Biochemist: The target is the bacterial cell division protein DedD: MSKRPTWDAYFLGLMHEVSKRATCDRGRSGCIVVQGKQIVCSGYVGSPPGLPHCDEVGHLMKKITDGAGNASDHCLRTIHAEQNAIAQAARHGISLEGATLYCRMEPCRRCAMLIMASGVKRVVCEKRYHSGQETREMFSAGGITLEVIEDVVLGYE

The starting nanobody, numbered sequentially along its chain, is: AVQLQASGGGFVQPGGSLRLSCAASGFLDDINYMGWFRQAPGKEREFVSAILLGVDITYYADSVKGRFTISRDNSKNTVYLQMNSLRAEDTATYYCAAAEGVSFEEDKFDYWGQGTQVTVSS

Predicted starting complex, target first:
């Protein structure tokens, strides 16, 4: 008889399925937000309603310099999966207080700020974001648990 | 409690293949991962591969990607490690392990099997 997945395994699997709807090939990412074992909202990378997607017209790349002077290339056409999930909750009047958020990559700074403001208390992601130290510091200060699956895996020899 | 039994080790020439098996018994309801670690003499134990049970998402150490494949037989609660293109540096004792945690930070694998020896030499 097949092993029944744990709740975390189940929601990680569902987050992977949501990621398949993403409309940007720079990172097909999805997000699931859960309260009391219920999915209360979800999101995937994509353009806002009424605007073209990256898969249709290409990326809108812009160089962004952070507060430390580091430059990186960002696609400005799409909304991140985490942002879309939080926007969905806001649109439908759904509280995220105490929720767990599942996503592919460690949230960037802006997503981390929205996650904190929304009342989410636990974040589970598969990989570290290369500039993720700021997110870790903010989540620690805000009492938000961050669990990174492959970060632990990459830390062993 | 969970009990793990690893098997399938042996001697093989470079470029050869072996298939390791890990049979799990006991209460598995809270287990997120089953996987493999290895330890060569005089070295730290290192992660090799893991599979997220029930949904079968897989993870690999960089040193084995493309050569090793982890898989699962749901009917037998058994996880396999297919090791192809073996090299001398793959020589180690291989340990099957299981974890209840969702993150691998700070060695979250709670259950360990006995090791099985893999030796790759001419």
């Amino acid at each position: 008889m097949s092993k029944r997945p744990t709740w975390d395994a189940y929601f990680l699997g569902l987050m992977h399925e949501v990621s398949k709807r993403a409309t940007c090939d720079r990172g097909r990412s999805g997000c699931i937000v859960v309260q009391g074992k219920q999915i209360v909202c979800s999101g995937y990378v994509g353009s806002p309603p009424g605007l073209p997607h990256c898969d249709e017209v290409g990326h809108l790349m812009k160089k962004i310099t952070d507060g430390a002077g580091n430059a990186s290339d960002h696609c400005l056409r799409t909304i991140h999966a985490e942002q879309n999930a939080i926007a969905q909750a806001a649109r439908h009047g759904i509280s995220l207080e105490g929720a767990t958020l599942y996503c592919r990559m460690e949230p960037c700074r802006r997503c981390a700020m929205l996650i904190m403001a929304s009342g989410v208390k636990r974040v589970v992601c598969e990989k570290r974001y290369h500039s993720g130290q700021e997110t870790r510091e903010m989540f620690s200060a805000g009492g938000i648990t961050l669990e990174v699956i492959e970060d632990v895996v990459l830390g062993y020899e | 409690a969970v009990q793990l039994q690893a098997s399938g080790g042996g001697f093989v020439q470079p470029g050869g293949s072996l298939r390791l098996s890990c049979a799990a018994s006991g209460f598995l309801d809270d287990i997120n991962y089953m996987g493999w670690f290895r330890q060569a003499p005089g070295k730290e134990r290192e992660f090799v591969s893991a599979i997220l049970l029930g949904v079968d998402i897989t993870y690999y150490a960089d040193s084995v990607k493309g050569r090793f494949t982890i898989s699962r037989d749901n009917s037998k609660n058994t996880v396999y490690l297919q090791m192809n293109s073996l090299r001398a540096e793959d020589t180690a004792t291989y340990y099957c392990a299981a974890a209840e945690g969702v993150s691998f930070e700070e060695d979250k694998f709670d259950y360990w099997g006995q090791g099985t020896q893999v030796t790759v030499s001419s």

Structures and the effects of substitutions are all computed, not measured. If the binder gets L28W/S103N, does binding suffer?

Structural biologist: Yes, predicted binding suffers badly. In the starting binder, Leu28 makes a backbone hydrogen bond to target Lys3, while Ser103 rests against target Glu147 and hydrogen-bonds to the Val148 backbone. The variant cannot be placed reliably, and neither substitution can be blamed alone. The starting design remains the template, the best so far, on which we build.

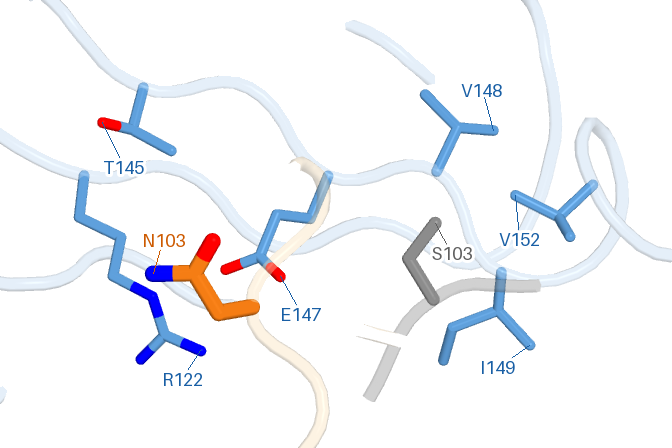
S103N laid onto the template's pose near target Glu147 and Val148, with the old side chain gray, the new one orange and target residues blue. Throughout, dashed lines are the polar contacts of just the one model drawn; only those that persist from model to model count as bonds in the text.

Biochemist: Sort M34I/V102L into one of three bins: stronger binder, weaker binder or no change.

Structural biologist: Stronger, as predicted. Binder residue 34, in CDR1, has no stable target contact before or after. In CDR3, Val102 lies against target Asp8, Val124 and Glu147, and leucine keeps the first two. Binder Glu105 also no longer sits near the like-charged target Asp151. Better fit or less repulsion may explain the gain, though the substitutions aren't separated. Both enter the template.

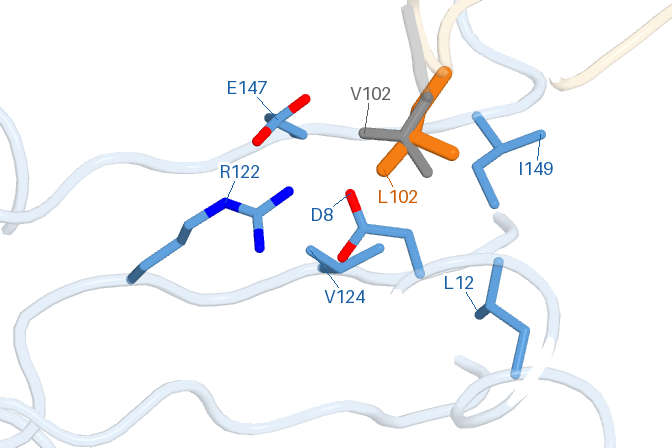
V102L among target Asp8, Val124 and Glu147.

Biochemist: True or false: with I31P/G54E, the binder no longer binds as well as the template.

Structural biologist: True, it is predicted to bind far less well. Binder Ile31 makes a backbone hydrogen bond to target Lys3, and binder Gly54 grazes target Lys3 and Pro5. Proline might distort CDR1, or glutamate crowd CDR2, but there is no trustworthy pose to check.

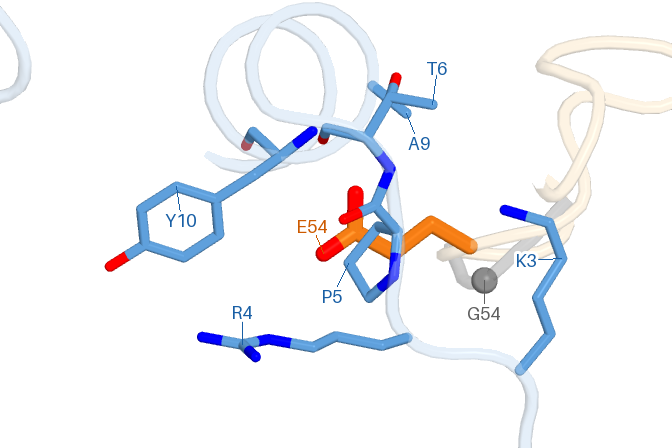
G54E laid onto the template's pose near target Lys3 and Pro5.

Biochemist: Would binding suffer with Y59F/L102Y?

Structural biologist: Yes, severely in the prediction, which finds no convincing complex. Binder Tyr59 contacts target Glu126, Ile149 and Glu150, and phenylalanine lacks the hydroxyl for its hydrogen bond to Glu126. Tyrosine at binder position 102 may also be too large beside target Asp8 and Val124. Either could be responsible.

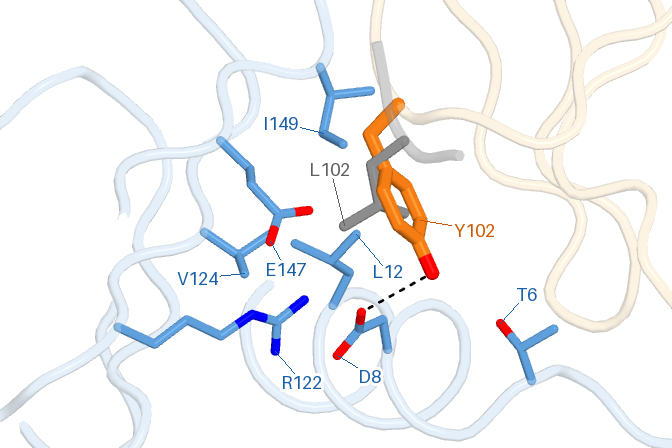
L102Y with target Asp8, Leu12 and Val124.

Biochemist: Is E105R stronger, weaker or unchanged?

Structural biologist: A stronger predicted binder. Binder Glu105 leans on target Val152, whereas arginine lies against target Asp151. A positive side chain plausibly suits this acidic stretch better, although no salt bridge is evident. The binder's framework Phe47 loses contact with target Val153, apparently an affordable loss. Arg105 joins the template.

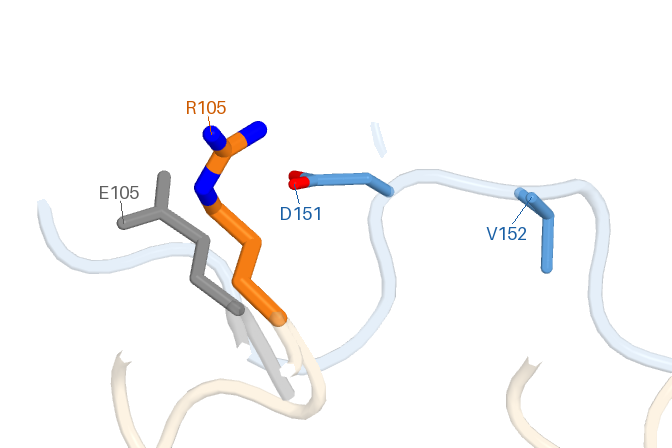
E105R beside target Asp151 and Val152.

Biochemist: True or false: L102I binds less well than the template.

Structural biologist: True, expected binding drops. Leucine touches target Asp8 and Val124, while isoleucine meets Leu12, Glu147 and Ile149 instead. Binder Ser103 gains a hydrogen bond to the target's Val148 backbone, but that doesn't compensate. Since the two side chains are isomers, shape probably matters: branching next to the backbone seems to redirect the packing. Leucine stays.

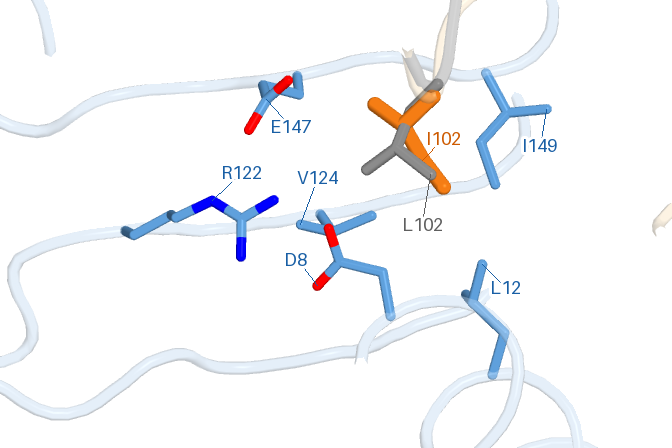
L102I amid target Asp8, Leu12, Val124, Glu147 and Ile149.

Biochemist: If Y33V/R105N is made, does binding suffer?

Structural biologist: Yes, the computed loss is large. Binder Tyr33 brushes target Leu12 and Ile149, while valine makes no lasting contact. Binder Asn105 hardly reaches target Asp151 and lacks arginine's charge. Binder Leu52 also loses target Ala9, and binder Leu102 trades target Val124 for Leu12. Both shorter side chains may contribute.

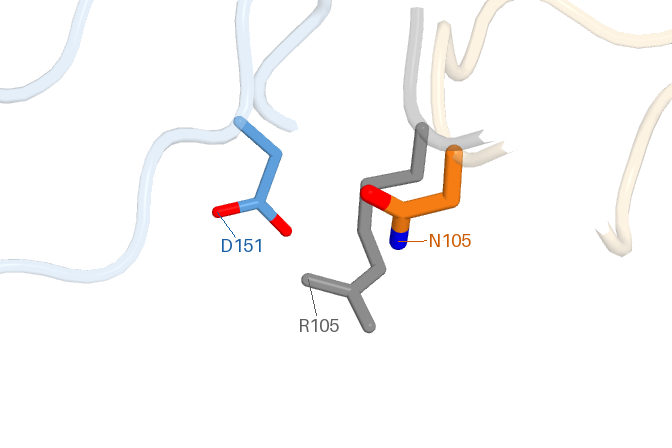
R105N beside target Asp151.

Biochemist: Which bin for L52H: stronger, weaker or no change?

Structural biologist: Much weaker, by prediction. Leu52 in the binder's CDR2 sits against Ala9 and Leu12 on a target helix. The variant has no dependable pose, but a polar ring is probably a poor match for that nonpolar patch.

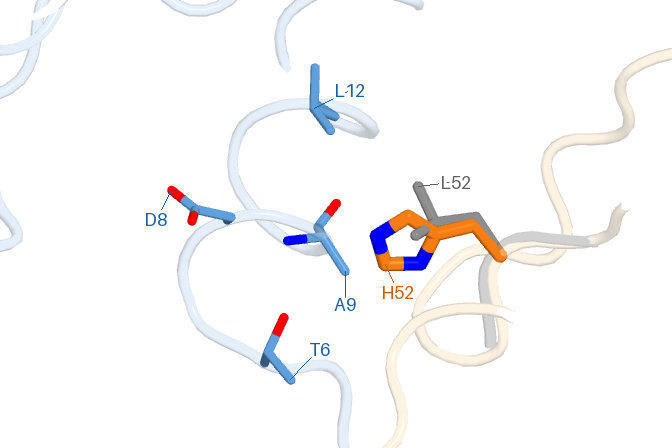
L52H laid onto the template's pose near target Ala9 and Leu12.

Biochemist: True or false: L53I/S103F falls short of the template.

Structural biologist: True, predicted binding falls far short. Binder Leu53 lies along target Lys3, and binder Ser103 only skims target Val148 and Ile149. Altered branching at 53 or a bulky ring at 103 could interfere, but the variant's placement is too uncertain to tell.

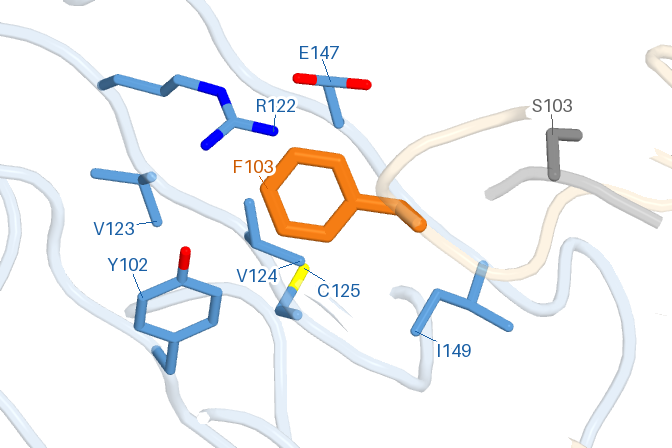
S103F laid onto the template's pose near target Val124, Glu147 and Ile149.

Biochemist: Would L52Q/L102F hurt binding?

Structural biologist: Yes, modelled binding deteriorates sharply, and no reliable arrangement emerges. This replaces both the binder leucine on target Ala9 and Leu12 and the one on target Asp8 and Val124. Glutamine adds polarity and phenylalanine adds bulk, and either might spoil the fit.

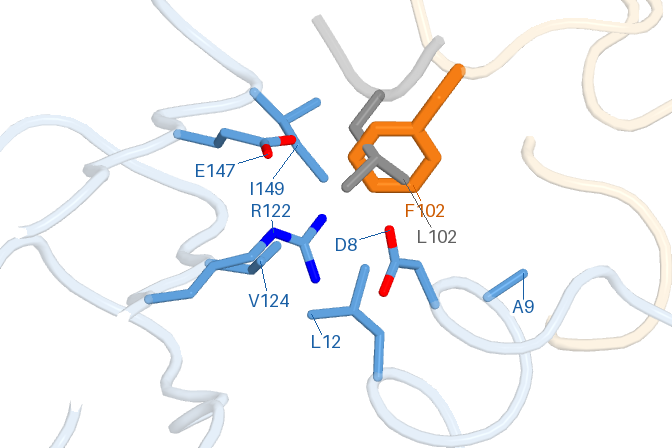
L102F with target Asp8, Leu12 and Val124.

Biochemist: How does F104V sort: stronger, weaker or no change?

Structural biologist: No appreciable change in predicted binding. Like binder Phe104, valine makes a backbone-to-backbone hydrogen bond with target Ile149 and contacts Ile149 and Glu150, so the ring seems dispensable. Binder Val55 and Ile57 pick up target Gly13 and Leu12, respectively, without clear benefit. The template keeps phenylalanine.

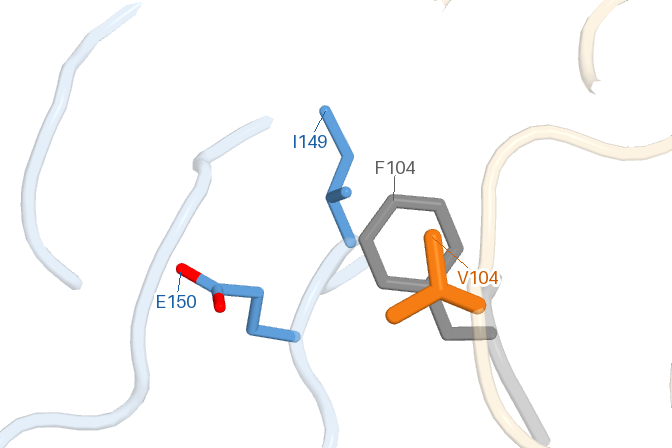
F104V beside target Ile149 and Glu150.

Biochemist: True or false: F104M weakens binding.

Structural biologist: False; it is expected to bind about as well. Methionine preserves the backbone bond with target Ile149 and the packing against Ile149 and Glu150. A main-chain bond needs no particular side chain, which may explain the tolerance. The template is unchanged.

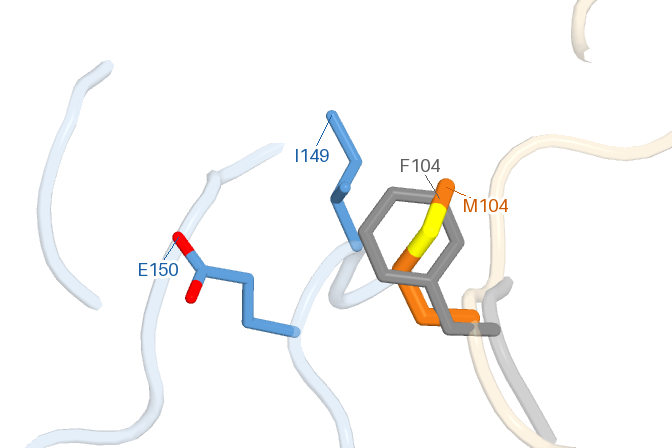
F104M beside target Ile149 and Glu150.

Biochemist: Does binding suffer with L102Y alone?

Structural biologist: Yes, predicted binding is far poorer. Leucine's fit against target Asp8 and Val124 gives way to a complex with no well-defined pose, perhaps because the rigid ring won't fit. Tyrosine here is enough for a large loss, so the earlier Y59F/L102Y variant says little about Y59F.

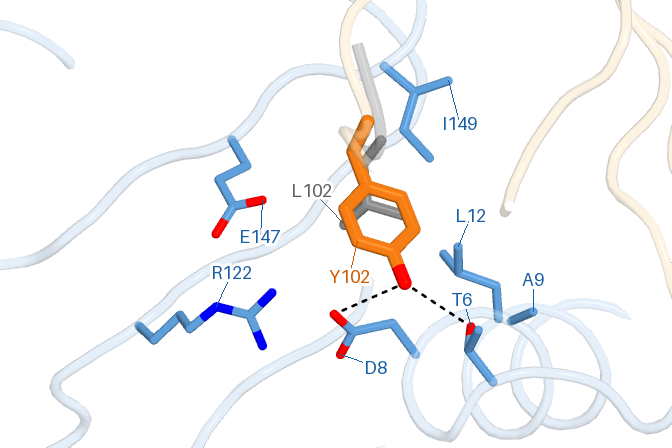
L102Y near target Asp8, Leu12 and Glu147.

Biochemist: Stronger, weaker or no change for L52F/I57L?

Structural biologist: Far weaker, the prediction says. Binder Leu52 covers target Ala9 and Leu12, and binder Ile57 meets target His16. Both replacements are hydrophobic, suggesting that size or shape also matters along this helix. Without a credible pose or separate variants, I can't divide the blame.

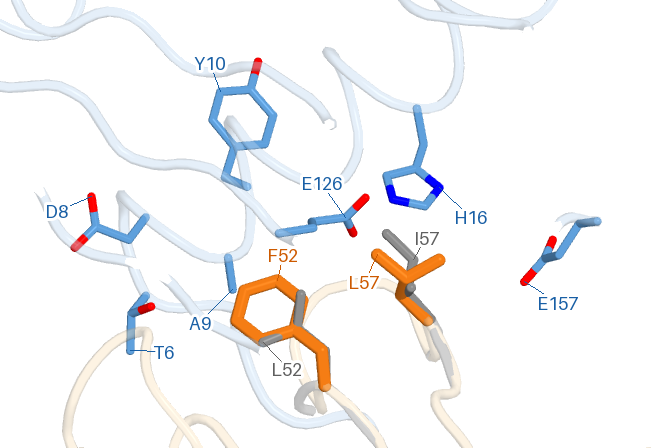
L52F/I57L laid onto the template's pose near target Ala9 and His16.

Biochemist: True or false: with S103H/F104R, the binder binds less well.

Structural biologist: True, much less well as modelled. Where serine makes only glancing contact, binder His103 hydrogen-bonds to the backbone of target Val148 and Ile149. Binder Arg104 forms a salt bridge with target Glu150 but loses the backbone bond and packing with Ile149. Binder Tyr59 and Arg105 also stop packing against target Glu126 and Asp151, respectively. The new polar contacts seem to cost more than they return.

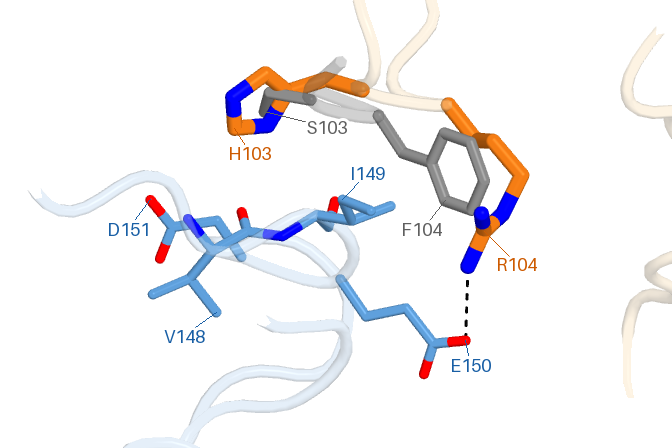
S103H/F104R with target Val148, Ile149, Glu150 and Asp151.

Biochemist: If F104L is made, does binding suffer?

Structural biologist: No, predicted binding improves. Leucine keeps the backbone bond and packing with target Ile149 while giving up Glu150. Binder Ile57 gains target Leu12, but that also happens with F104V, so the contacts don't readily explain the improvement. Leu104 goes into the template.

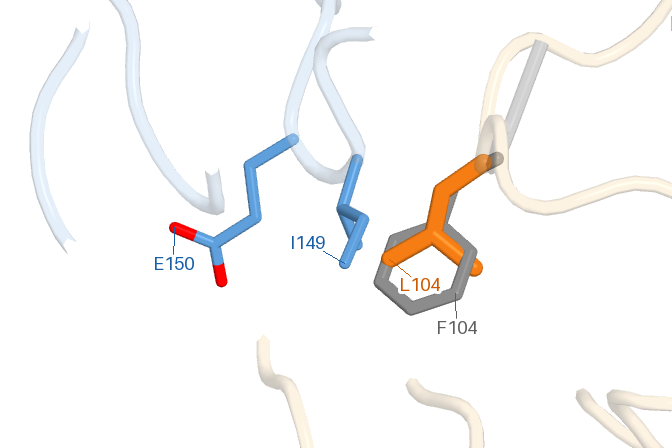
F104L beside target Ile149 and Glu150.

Biochemist: Where does G54D/I57F belong: stronger, weaker or no change?

Structural biologist: Much weaker in the computation. Glycine scarcely meets target Lys3 and Pro5, whereas binder Asp54 contacts both and forms a salt bridge with Lys3. Binder Phe57 keeps target His16 but swaps Leu12 for Gly13. Meanwhile, binder Asp29 loses its backbone hydrogen bond to target Lys3, and binder Val55 and Tyr59 lose packing with target Pro5 and Glu126, respectively. The added bulk may unsettle the surrounding interface.

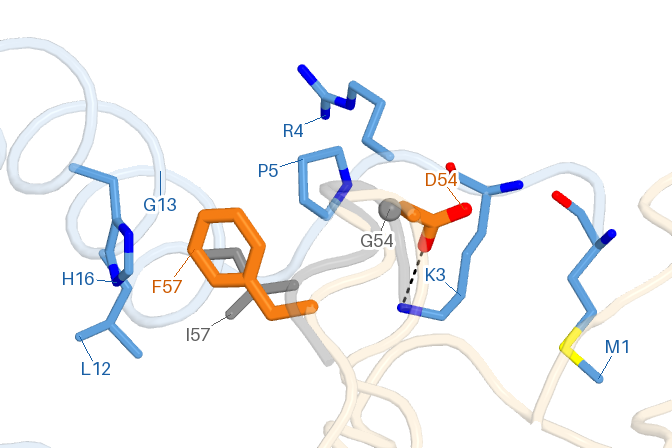
G54D/I57F with target Lys3, Pro5, Gly13 and His16.

Biochemist: True or false: E106P binds less well than the template.

Structural biologist: False; predicted binding holds roughly steady. Neither glutamate nor proline at binder position 106 consistently touches the target, which probably explains the indifference. Binder Ile57 loses target Leu12 at no evident cost. The template keeps glutamate.

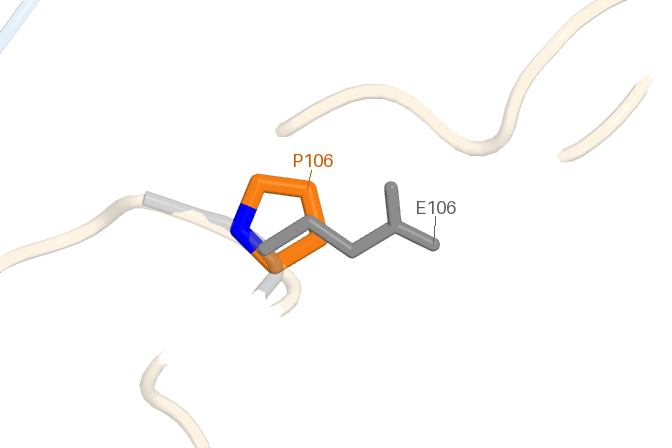
E106P, with no target residue close enough to be drawn.

Biochemist: Which design is best overall?

Structural biologist: The one carrying M34I/V102L/F104L/E105R. It is predicted to bind far better than the start, with a confidently modelled interface. Its sequence is: AVQLQASGGGFVQPGGSLRLSCAASGFLDDINYIGWFRQAPGKEREFVSAILLGVDITYYADSVKGRFTISRDNSKNTVYLQMNSLRAEDTATYYCAAAEGLSLREDKFDYWGQGTQVTVSS

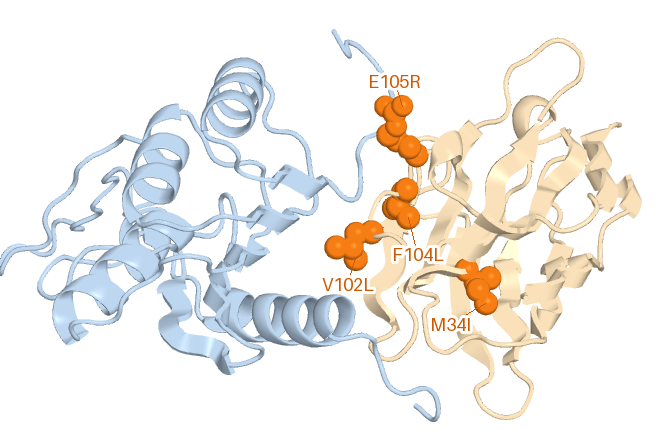
The whole final complex, with the target pale blue, the binder pale orange and the side chains that differ from the start as orange spheres.

Biochemist: So what does this target want from a binder?

Structural biologist: The predictions favor well-fitted aliphatic side chains supported by backbone hydrogen bonds. In CDR3, they favor leucine at 102 against target Asp8 and Val124, and arginine at 105 beside target Asp151. Position 104 pairs its backbone with target Ile149 and accepts several hydrophobic residues, leucine being the best tried. In CDR2, they favor leucine at 52 on target Ala9 and Leu12.

Other contacts are present but not tested singly. Binder Asp29, Ile31 and Leu53 hold target Lys3, and binder Asn32 hydrogen-bonds to target Thr6. Binder Val55 and Ile57 cover target Pro5, Ala9, Leu12 and His16, while binder Tyr59 hydrogen-bonds to target Glu126. The contribution of binder Ile34 is unresolved.

The predictions argue against histidine at binder position 52 and tyrosine or isoleucine at 102. Paired substitutions also cast doubt on other polar or aromatic residues at those sites, and on enlarging binder Gly54 or Ser103. Nor do they favor a new salt bridge that comes at the expense of existing packing and backbone bonds.